The binder covered a mostly helical surface of a DUF2383 domain-containing protein from Alteromonadales, where aromatic and other nonpolar side chains lay among charged ones. Every structure and binding outcome described here came from computation, not experiment.

Target sequence: MLNQTTSVEKVTDVIQVMSAGVDFYHDAVEQVQDTFIKNTFIKMASKKEAAILALQPLALEEQGKTEDGSSIAVESRKMYTKFATMFTNDGDYTYVKQLEEVEDKVLKVLDDALNEEQPVHAMTILTNIRGDAQLMHDEMKALQEQTKH

The starting design, a 93-residue minibinder: MSEADRERLEEIKREIDRLDERLDAAFAAGGDGKAEYARLLREQRGELDAWRDELEAALARVDDPDSREAREIEADIIFAMSRFLFHDVLRAR

The predicted pose of the binder on its target:
């Protein structure tokens, strides 16, 4: 028997990055003023939540349990509050630019996972989600250009 | 603002970009790299605070706080800090 096996890897990393992204989108919704931008952020968070759910069977394979993320830690919540009060910029562009960068990080972590040797079913799921993430990134990039002043 | 001030601000932005790349690489390394990720994030806090202070001082030197220049510096501060905040959220999850 070969000592080599193909296993699910880095899917929990994908989920962690996407979950952090969801947190960022939810906090940004409370700060932006433009209703179209607000609705776009809500949509992006919802799409990430759906992707996170779709990845849970792979997380179970990888680590023996689902990866729904830890509860938001008090330290993270303090950082969000401190961030919001430190820079009360009313420019929606700044939040759009910030969240477009979140989409870059999502693509990067997905690509890192896809570069691992994965079982076929994991590759299929990850490839599908990567395609959706590209569309989300492209939509946020376009929004960034639309709101640039 | 002076040319020297502009050059310093661009240097700070490059240093923050480099820190972000190091943090991403440490996260991606997995197991041992995640311990390194957490350590690097803690160790860099003082330097990040110092960079924020420099950016705020540059903003204070701008004569017109409603100018394009002031808004660009403010956006740079928010952008720089949000990268660190993102990593704090990621680490906490």
């Amino acid at each position: 028997m070969l000592n080599q096996t193909t296993s699910v890897e880095k899917v929990t990393d994908v989920i962690q990055v996407m979950s952090a992204g969801v947190d960022f989108y939810h906090d940004a919704v409370e700060q932006v003023q433009d209703t179209f931008i607000k609705n776009t952020f809500i949509k992006m968070a919802s799409k990430k939540e759906a992707a996170i759910l779709a990845l849970q069977p792979l997380a179970l394979e990888e680590q023996g349990k689902t990866e729904d993320g830890s509860s938001i830690a008090v330290e993270s919540r303090k950082m969000y509050t401190k961030f919001a009060t430190m820079f009360t910029n009313d420019g929606d562009y700044t939040y759009v630019k910030q969240l477009e960068e979140v989409e870059d990080k999502v693509l990067k972590v997905l690509d890192d996972a896809l570069n691992e040797e994965q079982p076929v079913h994991a590759m299929t799921i990850l490839t599908n989600i990567r395609g959706d993430a590209q569309l989300m990134h492209d939509e946020m990039k376009a929004l960034q250009e639309q709101t640039k002043h | 603002m002076s040319e020297a001030d502009r050059e310093r601000l661009e240097e700070i932005k490059r240093e923050i970009d480099r820190l972000d790349e190091r943090l991403d690489a440490a996260f991606a390394a997995g197991g041992d790299g995640k311990a390194e990720y957490a350590r690097l994030l803690r160790e860099q806090r003082g330097e990040l605070d110092a960079w924020r202070d420099e950016l705020e001082a540059a903003l204070a030197r701008v004569d017109d706080p409603d100018s394009r220049e002031a808004r660009e510096i403010e956006a740079d501060i928010i952008f720089a800090m949000s990268r660190f905040l993102f990593h704090d959220v990621l680490r906490a999850r």

The binder's third helix supplied most of the interface, setting Leu85 and Phe86 against the target's nonpolar patch around Phe24. Its first helix lay alongside, reaching target Asp13, Val17 and Lys105. Each candidate was made from, and compared with, the working design, meaning the best binder up to that point.

Changing Ala75 to Ser was predicted to be very harmful. This third-helix alanine had only grazed target Thr94, so its contacts did not explain why the candidate could not be placed reliably on the target.

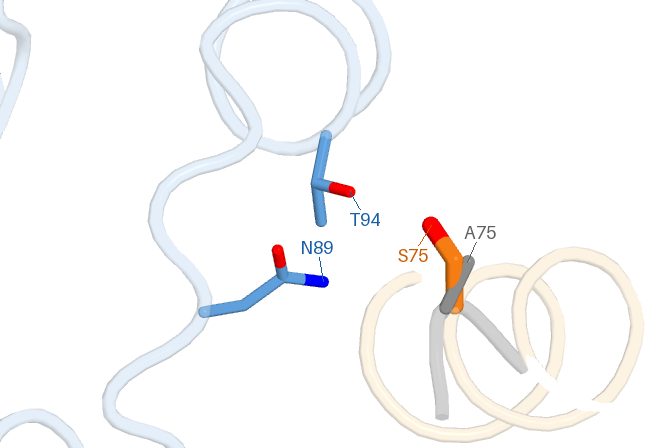
Ala75 to Ser, overlaid on the earlier pose near target Asn89 and Thr94, with the old side chain gray, the new one orange and target residues blue. Each close-up shows one of several predicted models, with close polar atoms joined by dashes; the text goes by what most predictions agree on, which may be fewer bonds.

With Arg93 to Ser, predicted affinity fell. The binder's terminal arginine had rested against target Ser19 and Ala20 and formed a salt bridge with Asp23. The new pose was uncertain, but a short, neutral serine probably could not replace that charge pairing.

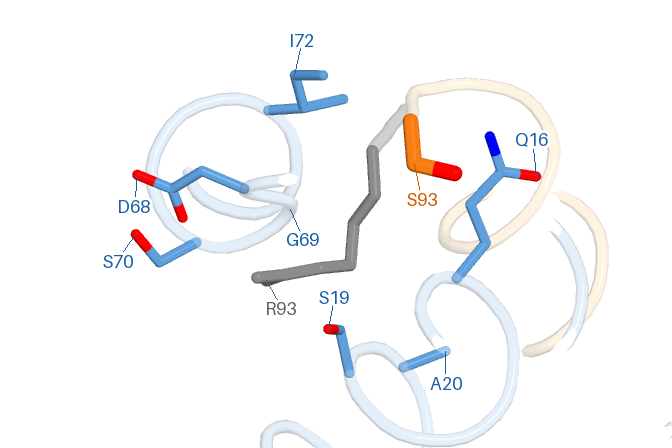
Arg93 to Ser, with target Ser19, Ala20 and Ile72.

His87 to Asp made the candidate far less likely to bind, by the model. The third-helix histidine had brushed target Lys105. An acid might have been expected to suit a lysine neighbor, yet no dependable pose emerged, and the cause remained unclear.

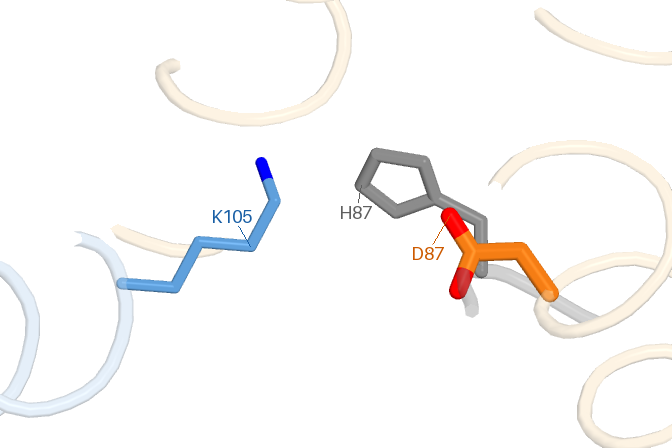
His87 to Asp, overlaid on the earlier pose beside target Lys105.

The next candidate combined Asp24 to Thr with Leu90 to Val, and predicted affinity fell sharply. Binder Asp24 had paired with target Lys105, while Leu90 had leaned on target Gln16 and Val17. Threonine lacked the charge and valine had less reach, so either could have contributed to the poorly defined complex.

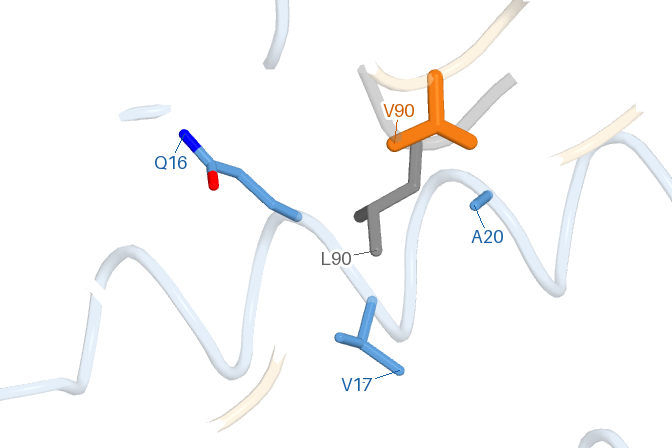
Leu90 to Val, overlaid on the earlier pose with target Gln16, Val17 and Ala20.

Together, Ala28 to Lys and Phe86 to Met were predicted to be very harmful. The backbone of binder Ala28 had hydrogen-bonded to target Lys10, and the Phe86 ring had nestled among target Val17, Ala20, Phe24, Val102 and Lys105. Flexible methionine may have filled that space poorly, though the pose was unreliable and neither substitution was tried alone.

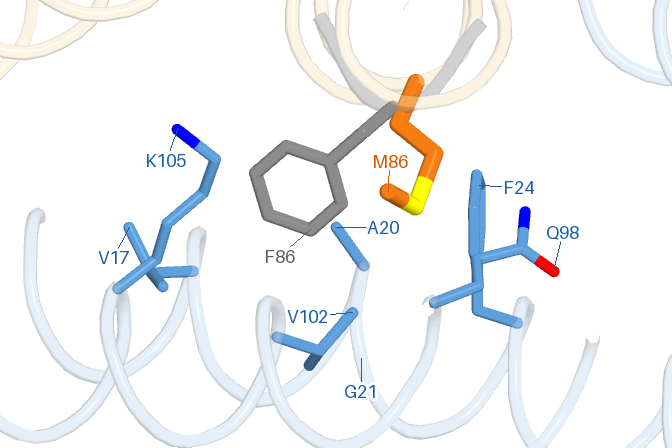
Phe86 to Met, overlaid on the earlier pose among target Val17, Phe24 and Val102.

Predicted affinity dropped steeply with Phe27 to Leu. This first-helix ring had lain against target Asp13 and Val17, and without it the model found no convincing placement. Since leucine was also nonpolar, the ring's size or flat shape probably mattered.

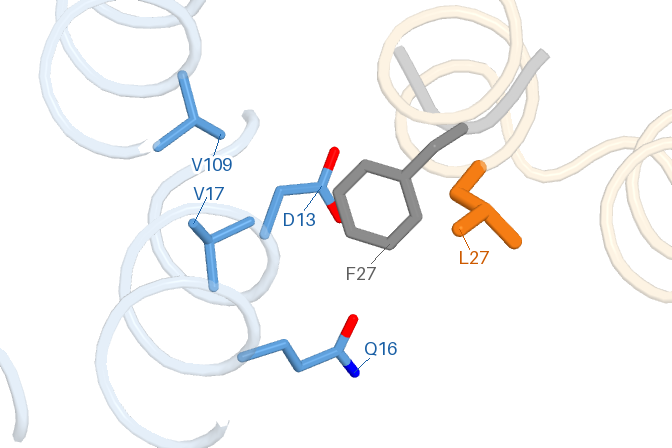
Phe27 to Leu, overlaid on the earlier pose by target Asp13 and Val17.

Pairing Glu74 to Arg with Phe79 to Leu, both in the third helix, was predicted to be helpful. Where the glutamate had touched target Asn89, arginine formed a salt bridge with target Asp90. Leucine kept the phenylalanine's contacts with target Lys97 and Glu101. The new charge pair was a plausible contributor, but the two effects could not be separated. Both substitutions entered the working design.

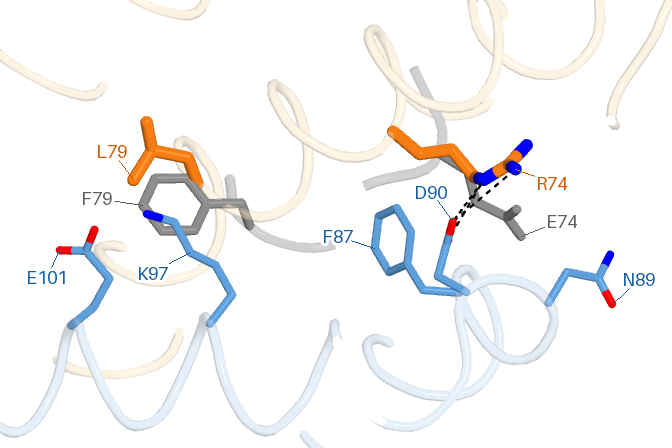
Glu74 to Arg and Phe79 to Leu, with target Asn89, Asp90, Lys97 and Glu101.

A candidate carrying Asp20 to Arg and Phe84 to Met was much less likely to bind, by the model. Binder Asp20 had formed a salt bridge with target Lys105, whereas Phe84 had no lasting partner on the target. No trustworthy pose resulted. Arginine may have repelled the lysine, or methionine may have disturbed the binder's own packing.

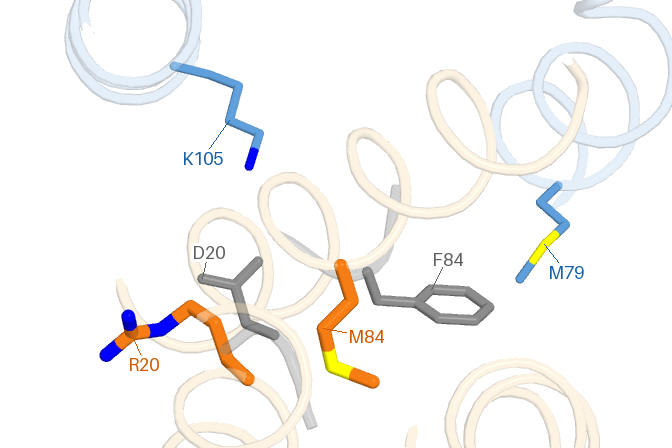
Asp20 to Arg and Phe84 to Met, with target Met79 and Lys105.

With Asp88 to Leu, predicted affinity rose. The third-helix aspartate had pressed against target Met79, which leucine only skimmed, so the benefit may have come from removing a charge beside a nonpolar surface. Elsewhere, binder Leu48 reached target Phe83, and binder Arg74 and Ile78 engaged target Met86, although some contacts lapsed, including that of binder Ile77 with target Phe87. The leucine was carried forward.

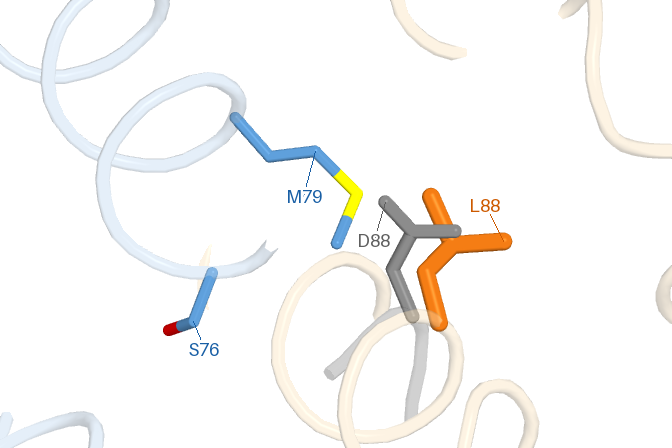
Asp88 to Leu, beside target Ser76 and Met79.

Arg83 to Tyr plus Val89 to Ile brought a large fall in predicted affinity. In the third helix, the arginine had paired with target Glu101, and the valine had fitted against target Ala20, Phe24 and Ser76. With the new arrangement unresolved, lost charge and added crowding both remained possible causes.

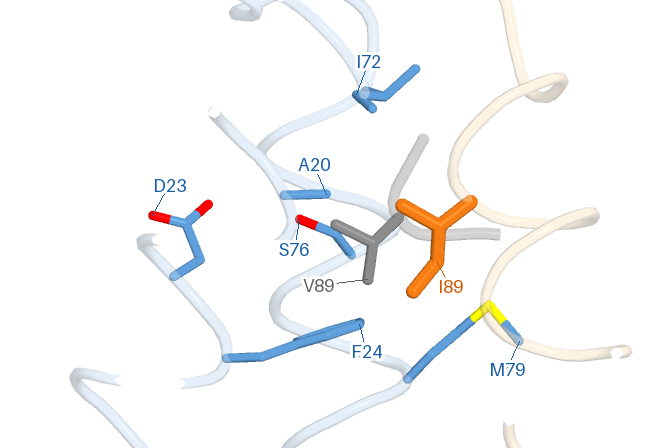
Val89 to Ile, among target Ala20, Phe24 and Ser76.

In the second helix, Asp49 to Glu was predicted to be very harmful. Aspartate had just reached target Lys82, and the longer glutamate lightly touched both that residue and target Met79. Binder Arg74 and Met81 lost their contacts with target Met86, and binder Ile78 left target Phe83. As the charge was unchanged, the extra length may have unsettled the surrounding fit.

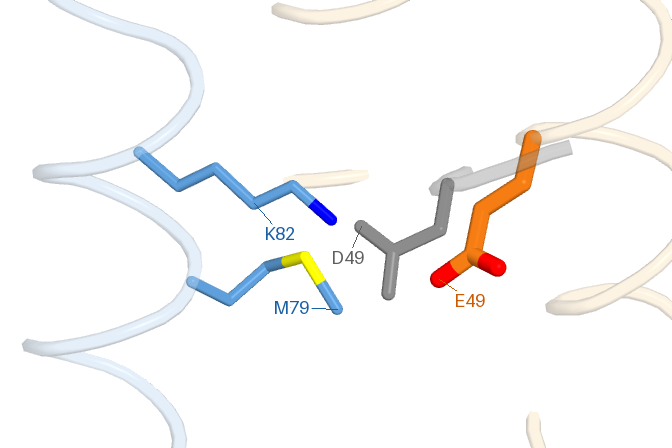
Asp49 to Glu, near target Met79 and Lys82.

By the model, Arg52 to Leu made binding far less likely. The second-helix arginine had rested on target Met86, but leucine found no stable partner. Binder Arg74 and Ile78 also let go of that methionine. A new salt bridge between binder Arg45 and target Glu75 apparently could not compensate.

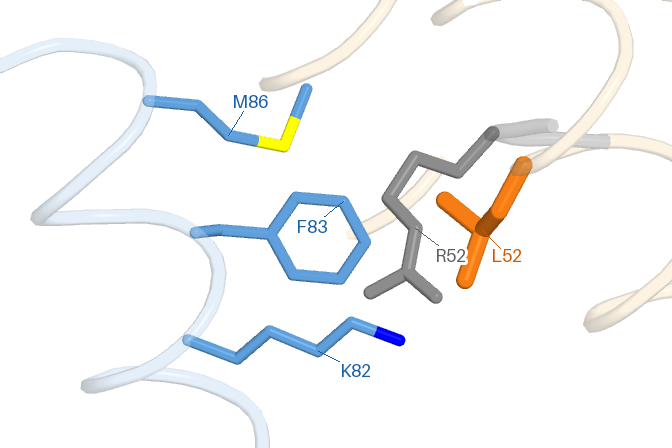
Arg52 to Leu, with target Lys82, Phe83 and Met86.

When Phe27 to Tyr accompanied Leu88 to Val, predicted affinity fell a long way. Tyrosine hydrogen-bonded to target Asp13 and met target Lys10, Val109 and Asp112, but left Val17. Valine lost the leucine's faint contact with target Met79. The whole binder shifted, breaking its Ala28 backbone hydrogen bond to target Lys10. New local contacts thus did not guarantee a better interface, although neither substitution could be blamed alone.

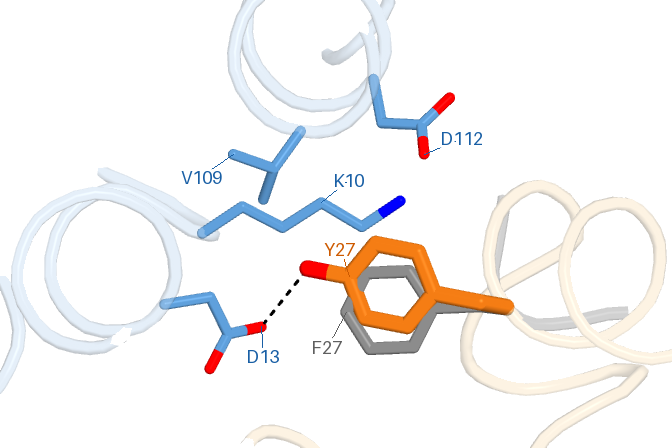
Phe27 to Tyr, with the old binder overlaid on the new pose near target Lys10, Asp13, Val109 and Asp112.

Leu85 to Ala was predicted to do great harm. From the third helix, leucine had spanned target Phe24, Met79, Tyr80 and Phe83. Alanine retained Met79 and Phe83 but fell short of the others, probably leaving this hydrophobic hollow underfilled.

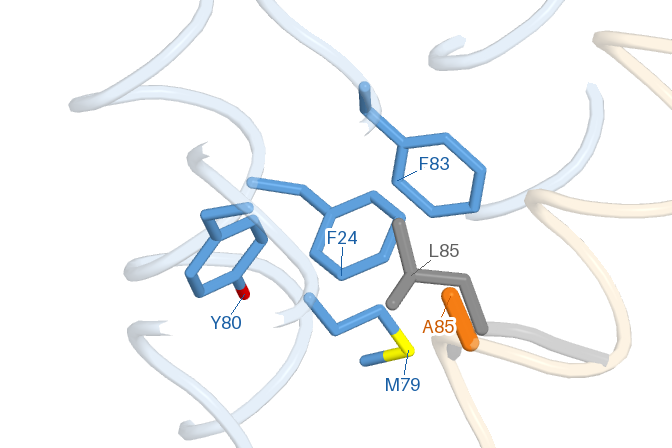
Leu85 to Ala, among target Phe24, Met79, Tyr80 and Phe83.

The candidate with Ser82 to Ile was far less likely to bind, according to the model. This third-helix serine had sat against target Phe83 and hydrogen-bonded to target Gln98. Isoleucine offered more bulk and no hydroxyl, which might explain why no clear binding arrangement emerged.

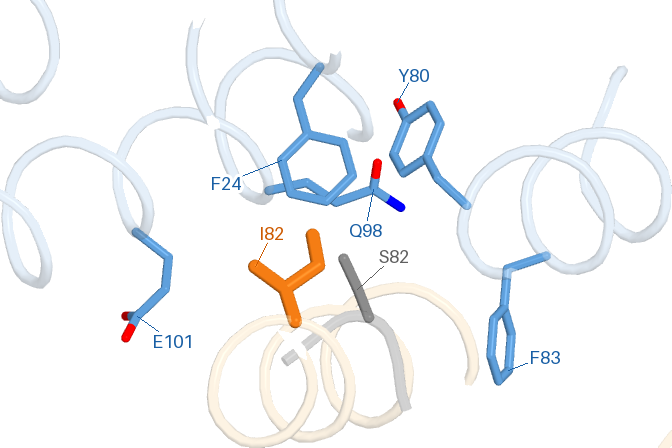
Ser82 to Ile, with target Tyr80, Phe83 and Gln98.

Ala75 to Ser, now made in a working design carrying Arg74, Leu79 and Leu88, was predicted to be helpful. Neither alanine nor serine touched the target consistently, and binder Ile78 and Leu79 lost contact with target Phe83 and Thr94, respectively, so the contacts did not explain the gain. The contrast with its earlier outcome suggested that the effect depended on the surrounding sequence. The serine was kept.

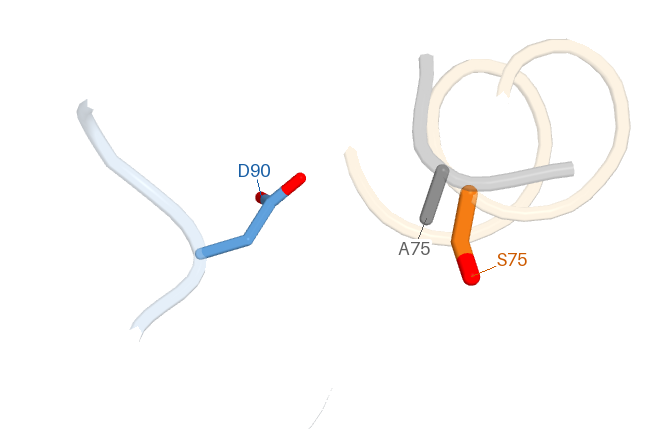
Ala75 to Ser, near target Asp90.

Predicted affinity fell sharply after Asp49 to Lys. In this working design the aspartate had formed a salt bridge with target Lys82, whereas lysine made no persistent contact. Binder Arg52 no longer sat close to that same positive target residue, but any relief seemed insufficient. Taken with the glutamate result, this suggested that both negative charge and short length mattered at position 49.

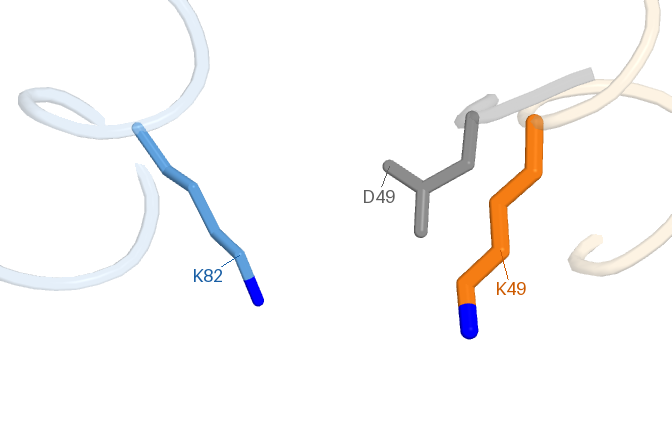
Asp49 to Lys, beside target Lys82.

Arg74 to Trp together with Arg93 to Tyr was predicted to be very harmful. Binder Arg74 had paired with target Asp90 and hydrogen-bonded to the backbone of target Met86. Binder Arg93 had done likewise with target Asp23 and the Gly69 backbone. Neutral aromatic rings could not preserve those salt bridges, a likely reason for the uncertain pose, though each substitution's share was unknown.

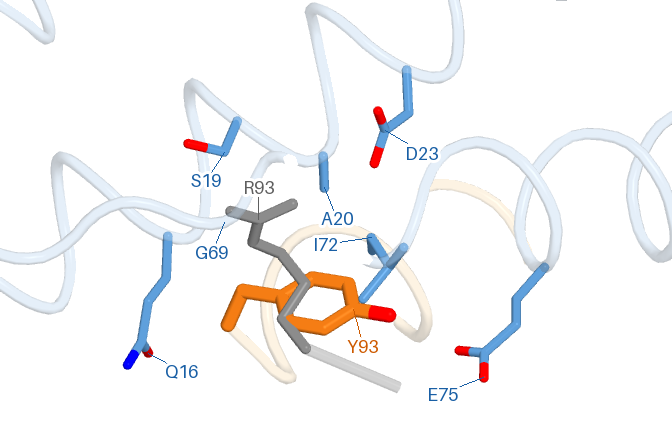
Arg93 to Tyr, overlaid on the earlier pose with target Ser19, Asp23, Gly69 and Ile72.

The best design overall carried Glu74 to Arg, Ala75 to Ser, Phe79 to Leu and Asp88 to Leu. By the model, it was far more likely to bind than the start, and its interface was predicted with confidence.

Final sequence: MSEADRERLEEIKREIDRLDERLDAAFAAGGDGKAEYARLLREQRGELDAWRDELEAALARVDDPDSREAREIRSDIILAMSRFLFHLVLRAR

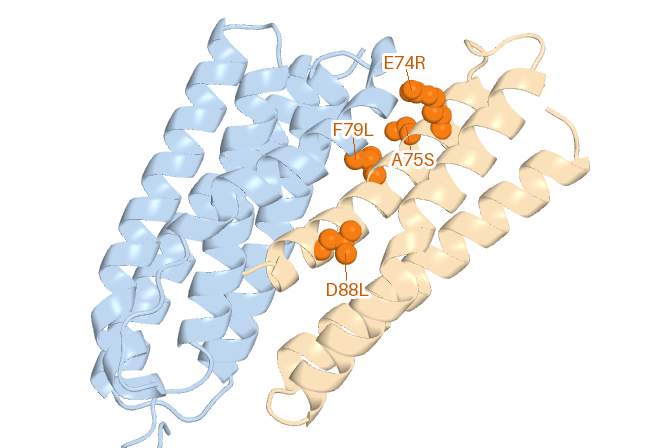
The final complex, with the target pale blue, the binder pale orange and side chains differing from the start as orange spheres.

Against this target, the predictions favored a binder with a closely fitted nonpolar center: Leu85 reaching target Phe24 and Tyr80, Phe27 lying on target Val17, and small, polar Ser82 beside target Gln98. Binder Phe86, Val89 and Leu90 completed that surface, though they were changed only alongside other residues. At binder position 88, next to target Met79, leucine was preferred to aspartate.

Around that center, the predictions favored complementary charges. Binder Asp49 faced target Lys82, and binder Arg93 faced target Asp23. Paired substitutions gave less direct support for acids at binder positions 20 and 24 opposite target Lys105, and for arginines at 74 and 83 opposite target Asp90 and Glu101. The long binder Arg52 was also worth keeping against target Met86, while serine at 75 helped only in the later background. The changes to avoid, by the model, were shrinking the central nonpolar side chains, adding bulk at binder positions 49 or 82, and removing or reversing the paired charges.